Q: What chemical problem does this site pose for a binder?

A: The target, a thioredoxin family protein from an unclassified Salinibacterium, offers a largely helical surface where nonpolar side chains lie among histidines and charged groups. A binder has to cover the greasy parts while accommodating their polar neighbours. Every structure here is modelled, and every verdict on binding is a prediction drawn from the modelled interface rather than a measurement.

Q: These are the starting sequences.

Target: MTEQPTPRVRFELFTSAFCGSCHSARIVLGHAASVIPGAVVEEHDVAFDADYAEQHDITSTPTVIVRDAEGKQVFRAEGAPSMEQVLGAAALAIHD

Starting minibinder, 87 residues: DDEDEYEIILDALIEILADLLDRFERREKNEEDRYPAKYLEARARLLSEIIEHISENGKGGSKKIKEKIKIIKNLLKELLKKLKKAA

The two are predicted to dock like this:
């Protein structure tokens, strides 16, 4: 039997193979997740996860979506986000 | 180099806390309603969790890292004090 913990906040990162800022976005989200208890990063390559990317109207990469524990979107941004943006979104997801 | 990445996170926290304190002071002087106290409190609570997590996992850090953690703790204490008085 497998138990799957529910994260307090999910950072969804949409990437592509030819994405100049995706490395930067990956680094910022990775650092944020490393210091926020209960945070996870889920990376979605838009070519590999095309249906999921289309479902969320992903039109450029990187795109970052932040979701709370209930799956509600609390933040969305195109381009590599700043650490301030990421931590602010996490605060809304966890404490708002 | 790993310490440099850790410093990037700490510098971001200092910047966020300094900005939150500045926004609090501007709000009090200019009576802006863009950042109500509960919104600032949510951010302060998350930052408190992050600092405790970093302090637990950052043991044995350099003097530079320890000094930045001290700065962050002091800024956070100031922010929480101001938010408590405003509530």
């Amino acid at each position: 039997m497998t138990e799957q913990p529910t994260p307090r906040v999910r950072f969804e990162l949409f990437t592509s193979a030819f994405c100049g800022s995706c490395h930067s976005a990956r680094i910022v989200l990775g650092h944020a997740a490393s210091v926020i208890p209960g945070a996870v990063v889920e990376e979605h390559d838009v070519a590999f996860d095309a249906d999921y990317a289309e479902q969320h109207d992903i039109t450029s990469t990187p795109t970052v979506i932040v979701r709370d524990a209930e799956g509600k979107q609390v933040f969305r941004a195109e381009g590599a986000p700043s650490m301030e943006q990421v931590l602010g979104a996490a605060a809304l997801a966890i404490h708002d | 180099d790993d310490e440099d990445e850790y410093e990037i996170i700490l510098d971001a926290l200092i910047e966020i806390l300094a900005d939150l304190l500045d926004r609090f002071e501007r709000r009090e002087k200019n009576e802006e309603d863009r950042y109500p106290a509960k919104y600032l409190e949510a951010r302060a609570r998350l930052l408190s969790e992050i600092i405790e997590h970093i302090s637990e996992n950052g043991k044995g850090g350099s003097k530079k890292i320890k000094e930045k953690i001290k700065i962050i703790k002091n800024l956070l204490k100031e922010l929480l004090k101001k938010l408590k008085k405003a509530a």

How do they meet, and how are mutants judged?

A: The binder's first helix lies against target His31, Val35, Met83, Glu84 and Leu87. Its second runs from target Leu92 and His95 across Ala90 and Ala91 to Val35 and Ile36. Each mutant is made from the best design so far and compared with it, and only improvements are carried forward.

Q: In which direction does L46H shift affinity for the target?

A: Downward; affinity is predicted to drop. Binder Leu46, in the second helix, rests on target Ala90 and Ala91, and with histidine there the complex cannot be modelled reliably. Alanine methyl groups offer no hydrogen bonds, so a polar ring probably suits them poorly.

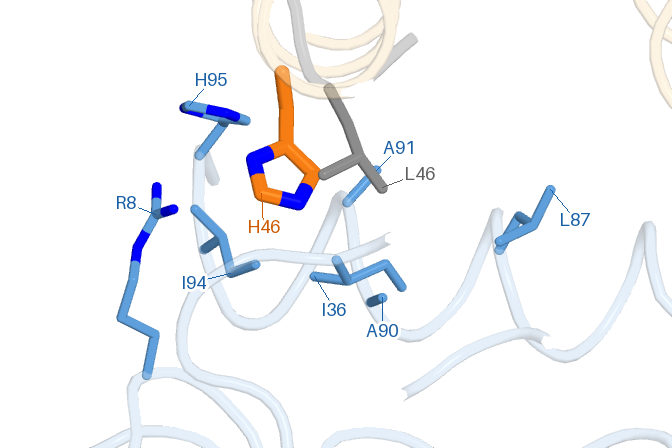
L46H overlaid on the earlier design's pose near target Ala90 and Ala91, with the old side chain gray, the new one orange and target residues blue. Here and below, any dashes link polar atoms that lie close in one sampled model; the text counts only contacts that most of the models share.

Q: What does A42R+I50R do to recognition of the target?

A: Predicted recognition suffers badly. In the second helix, binder Ala42 touches target His95, while Ile50 covers target Val35 and Ile36. The mutant has no dependable placement. Crowding at the first position or charge against a greasy patch at the second could be responsible, but the two are not separated.

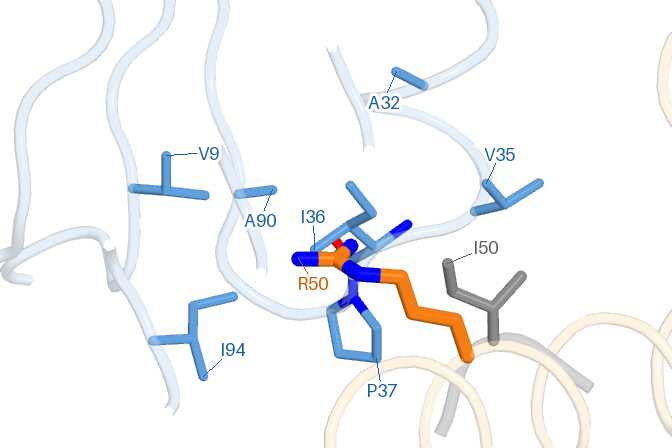
I50R overlaid on the earlier design's pose near target Val35, Ile36 and Pro37.

Q: Would A42E count as an affinity-maturing change?

A: No, it sharply erodes predicted affinity. Binder Ala42 fits against target His95, whereas glutamate leaves the docking uncertain. This mutation stands alone, suggesting that the position has little tolerance for a longer, charged side chain.

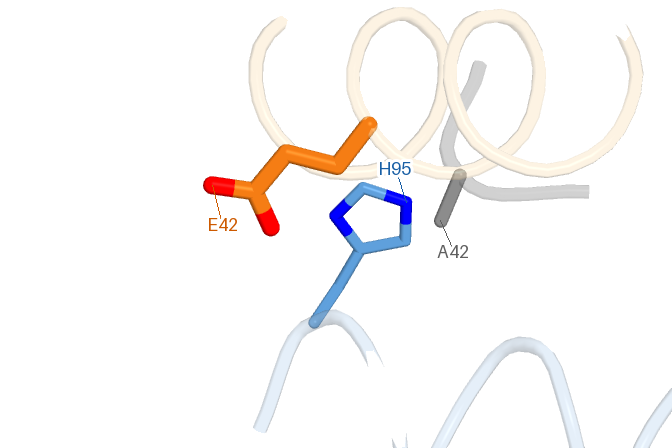
A42E beside target His95.

Q: Which way does E49I move affinity?

A: Downward, according to the prediction. Binder Glu49, in the second helix, forms a salt bridge with target Arg8 and a hydrogen bond with target His95. Isoleucine can make neither, and no trustworthy complex emerges. This spot seems to call for polar pairing.

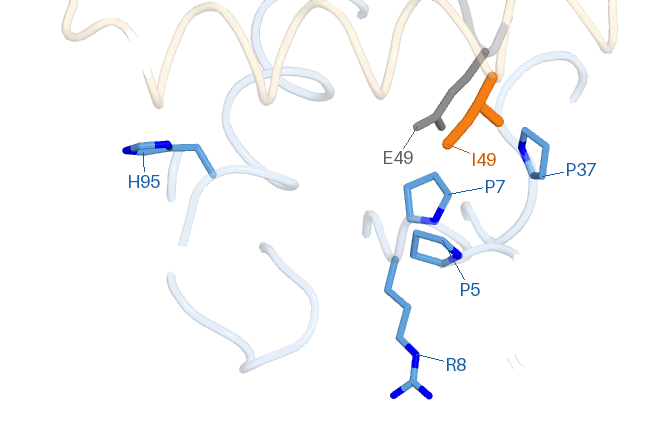
E49I near target Arg8, Pro37 and His95.

Q: How does R43L affect recognition?

A: Predicted recognition improves greatly, and this becomes the best design so far. Arginine and leucine both contact target Ala91 from the second helix, but leucine presumably matches that nonpolar surface without bringing a charge to it. Nearby, binder Tyr39 gains target Gly88, binder Ala42 gains target Ala91, and binder Arg45 adds a hydrogen bond to target His95. Binder Ile16 loses target Leu87, but the second helix appears to settle more snugly.

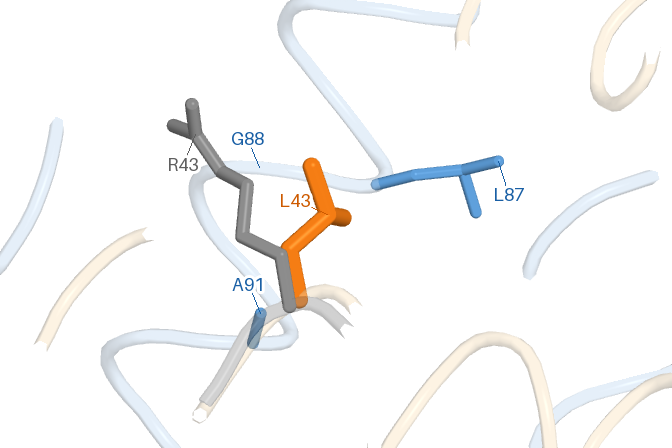
R43L beside target Leu87, Gly88 and Ala91.

Q: Does R45I+E49R mature affinity?

A: No, computed affinity falls steeply. Binder Arg45 packs and hydrogen-bonds with target His95, while isoleucine makes no lasting contact. Binder Arg49 lies against target Pro37, giving up the glutamate's bonds to target Arg8 and His95. The first helix gains contacts with target Glu84 and Leu87, but binder Ile54 leaves target Val35. Reversing the charge near an arginine is a plausible cause, though either mutation may contribute.

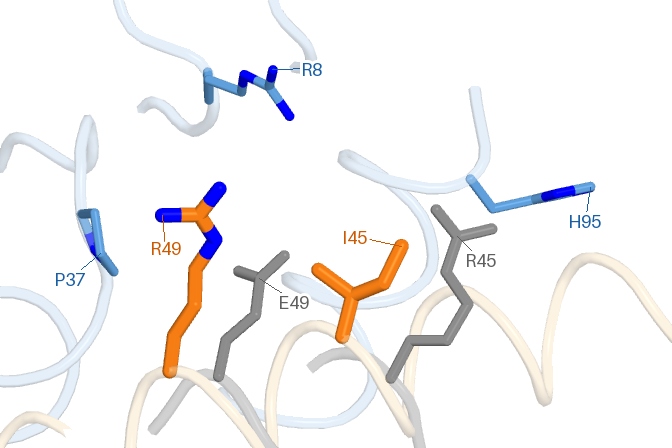
R45I+E49R with target Arg8, Pro37 and His95.

Q: Where does I8V+R45A+S62N take affinity?

A: In neither direction; it is likely unchanged, so the mutations are not kept. Binder Val8, in the first helix, touches target His31 as isoleucine does. Binder Ala45 still meets target His95 without the hydrogen bond, and loop position 62 has no regular contact either way. That hydrogen bond looks dispensable.

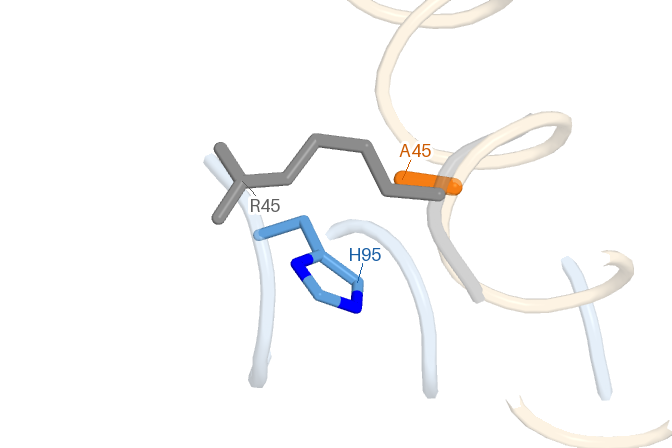
R45A beside target His95.

Q: What is the effect of I8A+L43W on recognition?

A: Recognition is predicted to suffer. Binder Ala8 only grazes target His31, which isoleucine packs against. Binder Trp43 contacts target Glu84, Leu87 and Gly88 in place of leucine's partner Ala91, and binder Arg45 loses its hydrogen bond. The cost could come from thinner packing at one site, a bulky ring at the other, or both.

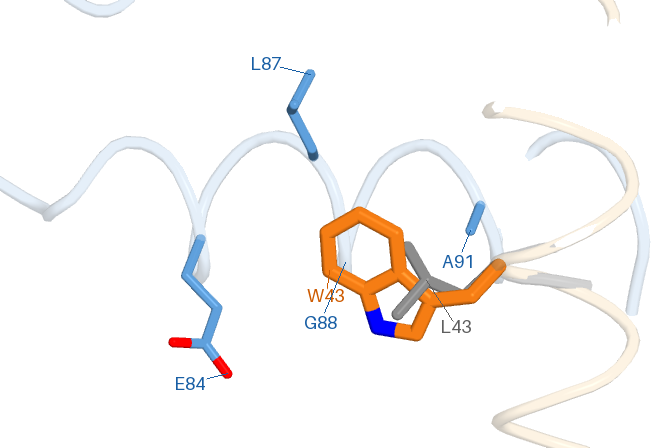
L43W with target Glu84, Leu87, Gly88 and Ala91.

Q: Would E5V+H53Y be considered affinity-maturing?

A: Yes, it raises predicted affinity, and both mutations are carried forward. Early in the first helix, binder Val5 keeps glutamate's contact with target His31 while shedding the charge. In the second, binder Tyr53 stays on target Val35 but lacks histidine's hydrogen bond to the backbone of target Ser34. Binder Ile50 also reaches target Leu87. Better nonpolar packing may explain the gain, which belongs to the pair.

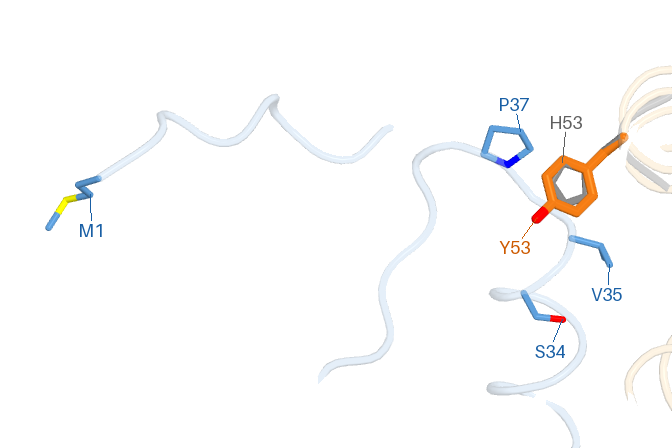
H53Y near target Ser34, Val35 and Pro37.

Q: In which direction does I9T+R45Y+L46N push affinity?

A: Steeply downward, as modelled. Binder Ile9, in the first helix, covers target His31 and Val35, and binder Arg45 leans on target His95. Binder Leu46 now contacts target Ile36, Leu87, Ala90 and Ala91. The mutant finds no convincing arrangement. Making two greasy contacts polar is a likely cause, consistent with L46H, though the tyrosine may also matter.

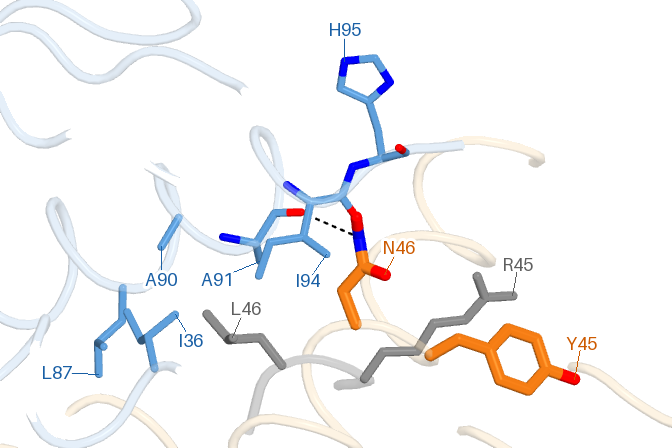
R45Y+L46N near target Ile36, Leu87, Ala90, Ala91 and His95.

Q: How does R45A alone affect recognition?

A: Predicted recognition looks essentially the same, and arginine stays. Alanine preserves the contact with target His95, which binder Leu46 now touches too. The long, charged side chain seems to add little here.

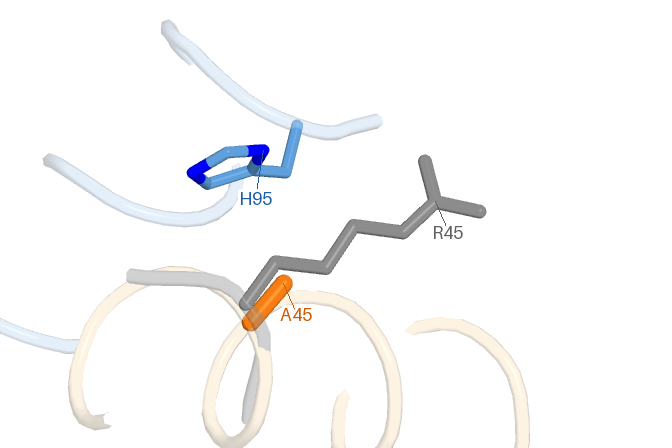
R45A next to target His95.

Q: Is Y39L+R45N+E49W an affinity-maturing change?

A: No, it is expected to erode affinity severely. Binder Tyr39, in the second helix, covers target Gly88 and Leu92, Arg45 touches target His95, and Glu49 bonds to target Arg8 and His95. With all three replaced, the docking is unresolved. Tryptophan cannot form the salt bridge, which echoes E49I, but the blame cannot be assigned to it alone.

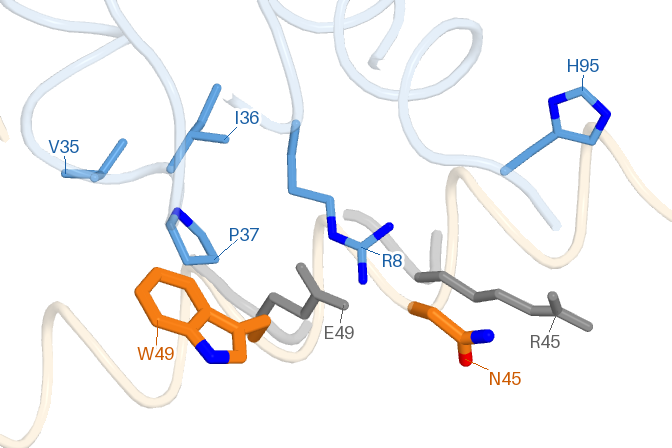
R45N+E49W near target Arg8, Pro37 and His95.

Q: Which way does A42D shift affinity?

A: Downward; a large drop is predicted. Binder Ala42 sits against target Ala91 and His95. Aspartate hydrogen-bonds to that histidine but no longer packs on the alanine. Meanwhile binder Arg45 loses its contact with target His95, and binder Glu49 its hydrogen bond to it. As with glutamate, a larger, charged group seems to disturb a close fit, and one new bond does not compensate.

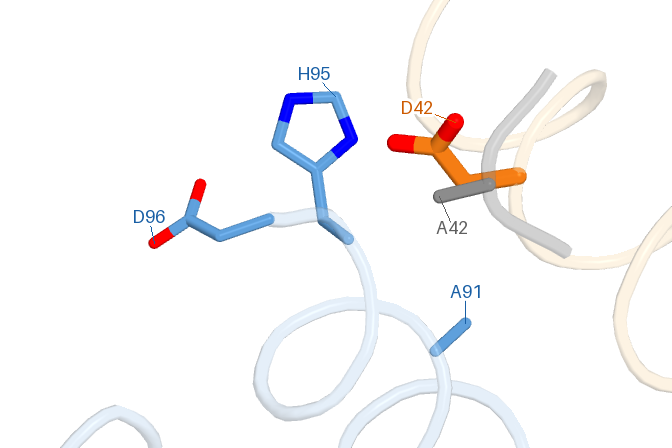
A42D with target Ala91, His95 and Asp96.

Q: What does N57K do to recognition?

A: It looks essentially the same in the prediction, so asparagine stays. At this position in the binder's second helix, neither side chain holds a contact with the target, so the added charge presumably has nothing to act on.

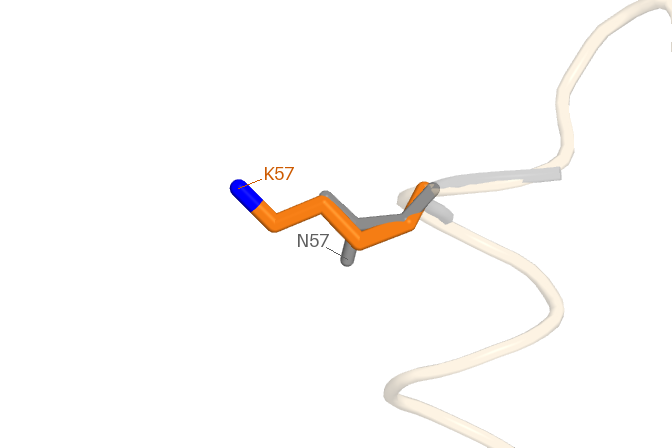
N57K, with no target residue near enough to be drawn.

Q: Would I8A+D19S+I50K mature affinity?

A: No, predicted affinity erodes heavily. Binder Ile8 packs against target His31, and Ile50 against target Val35, Ile36 and Leu87. Binder Asp19, in the first helix, lies near the like-charged target Glu84. The mutant cannot be placed with any certainty. Serine should relieve that repulsion, but any benefit is apparently outweighed by trimming Ile8, putting a charge at position 50, or both.

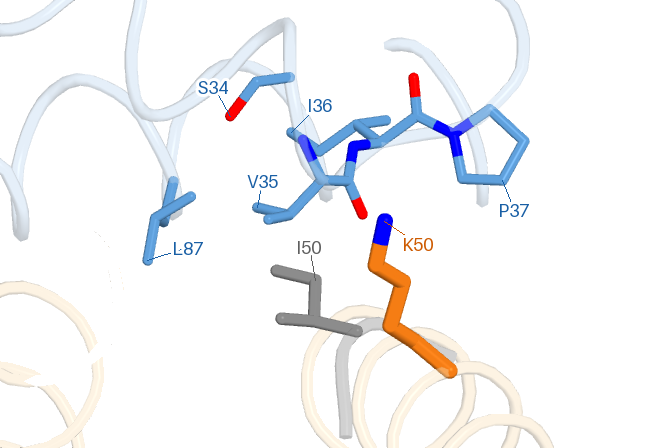
I50K overlaid on the earlier design's pose near target Val35, Ile36 and Leu87.

Q: Where does Y39I+R45E+Y53H move affinity?

A: Far downward, by prediction. Binder Ile39 merely brushes target Leu92, where tyrosine covers both it and Gly88. Binder Glu45 loses arginine's hold on target His95. Binder His53 keeps tyrosine's contact with target Val35 and adds Pro37. Binder Ala42 also leaves target His95, and Ile50 leaves target Leu87. The second helix seems to loosen, with no single mutation clearly responsible.

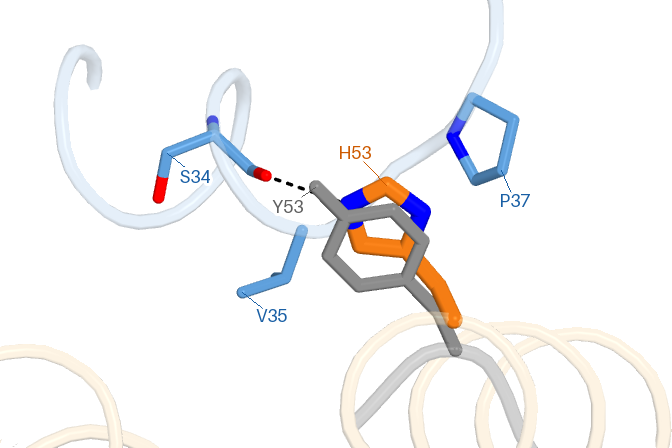
Y53H beside target Ser34, Val35 and Pro37.

Q: How does D2M+A12D+K38R affect recognition?

A: Predicted recognition improves, making this the best design so far. Binder Met2 just reaches target Ser34, where aspartate has no stable contact. Binder Asp12, in the first helix, touches target Met83 as alanine does. In the second helix, binder Arg38 forms a salt bridge with target Asp96 that lysine does not. That bridge is an appealing explanation, but it is not isolated from the other changes.

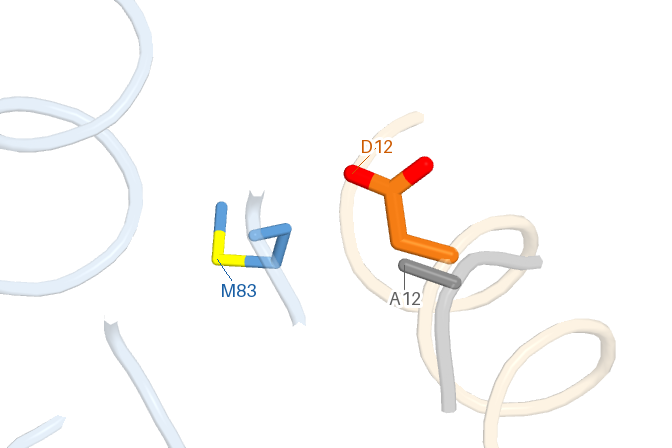
A12D beside target Met83.

Q: Does L40I+L80K count as affinity-maturing?

A: No, predicted affinity stays flat, and neither mutation is kept. Binder positions 40 and 80, in the second and third helices, do not engage the target before or after, which probably explains the indifference.

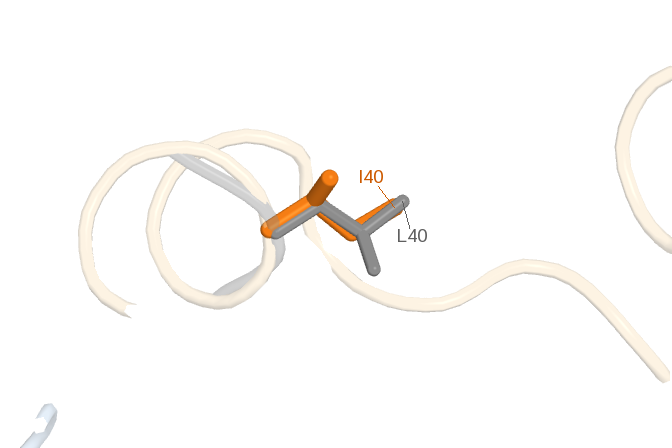
L40I, with no target residue within drawing range.

Q: In which direction does Y35N shift affinity?

A: Neither; it is likely unchanged, and tyrosine stays. Binder Tyr35, in a loop, skims target Glu84, and asparagine loses that slight contact. Binder Arg23 gains a salt bridge to the same glutamate, with no evident net benefit.

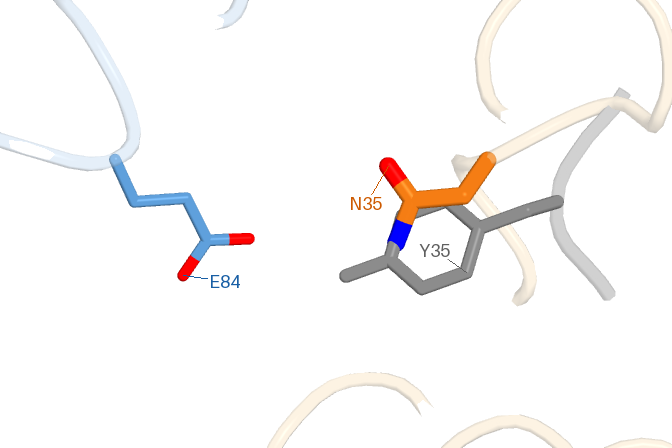
Y35N near target Glu84.

Q: Which design comes out best overall?

A: The one carrying D2M+E5V+A12D+K38R+R43L+H53Y. Its interface is modelled with confidence, and it is predicted to bind far better than the starting design.

Final sequence: DMEDVYEIILDDLIEILADLLDRFERREKNEEDRYPARYLEALARLLSEIIEYISENGKGGSKKIKEKIKIIKNLLKELLKKLKKAA

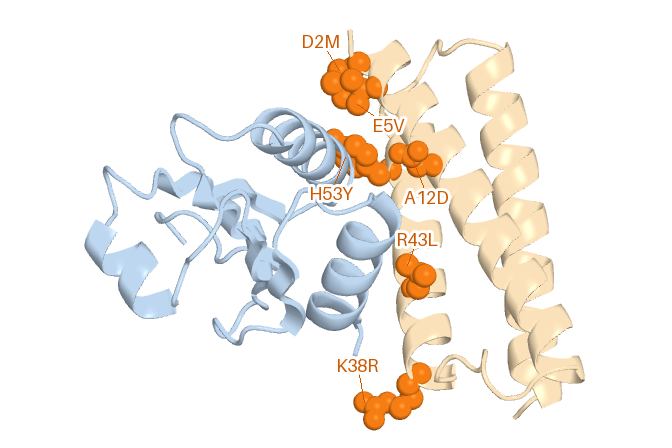
The whole final complex, with the target pale blue, the binder pale orange and side chains that differ from the start shown as orange spheres.

Q: What does this target want from a binder?

A: The predictions favor a second helix with a nonpolar face. Binder Leu43 and Leu46 cover the region around target Leu87 and Ala91, and each is supported by a single mutation. Binder Ile50, Tyr53 and Ile54 gather around target Val35, and Tyr39 covers target Gly88 and Leu92, though evidence for these comes from contacts or combined mutations. In the first helix, binder Val5, Ile8 and Ile9 meet target His31.

They also favor a small alanine at binder position 42 and a glutamate at 49 to pair with target Arg8 and His95. Binder Arg38 opposite target Asp96 may help, while position 45 accepts arginine or alanine about equally.

The changes to avoid are acidic residues at binder position 42, polar ones at 46, loss of the carboxylate at 49 and a return to arginine at 43. Positive charge at 50 and tryptophan at 43 also look unfavorable, though both appear only alongside other mutations.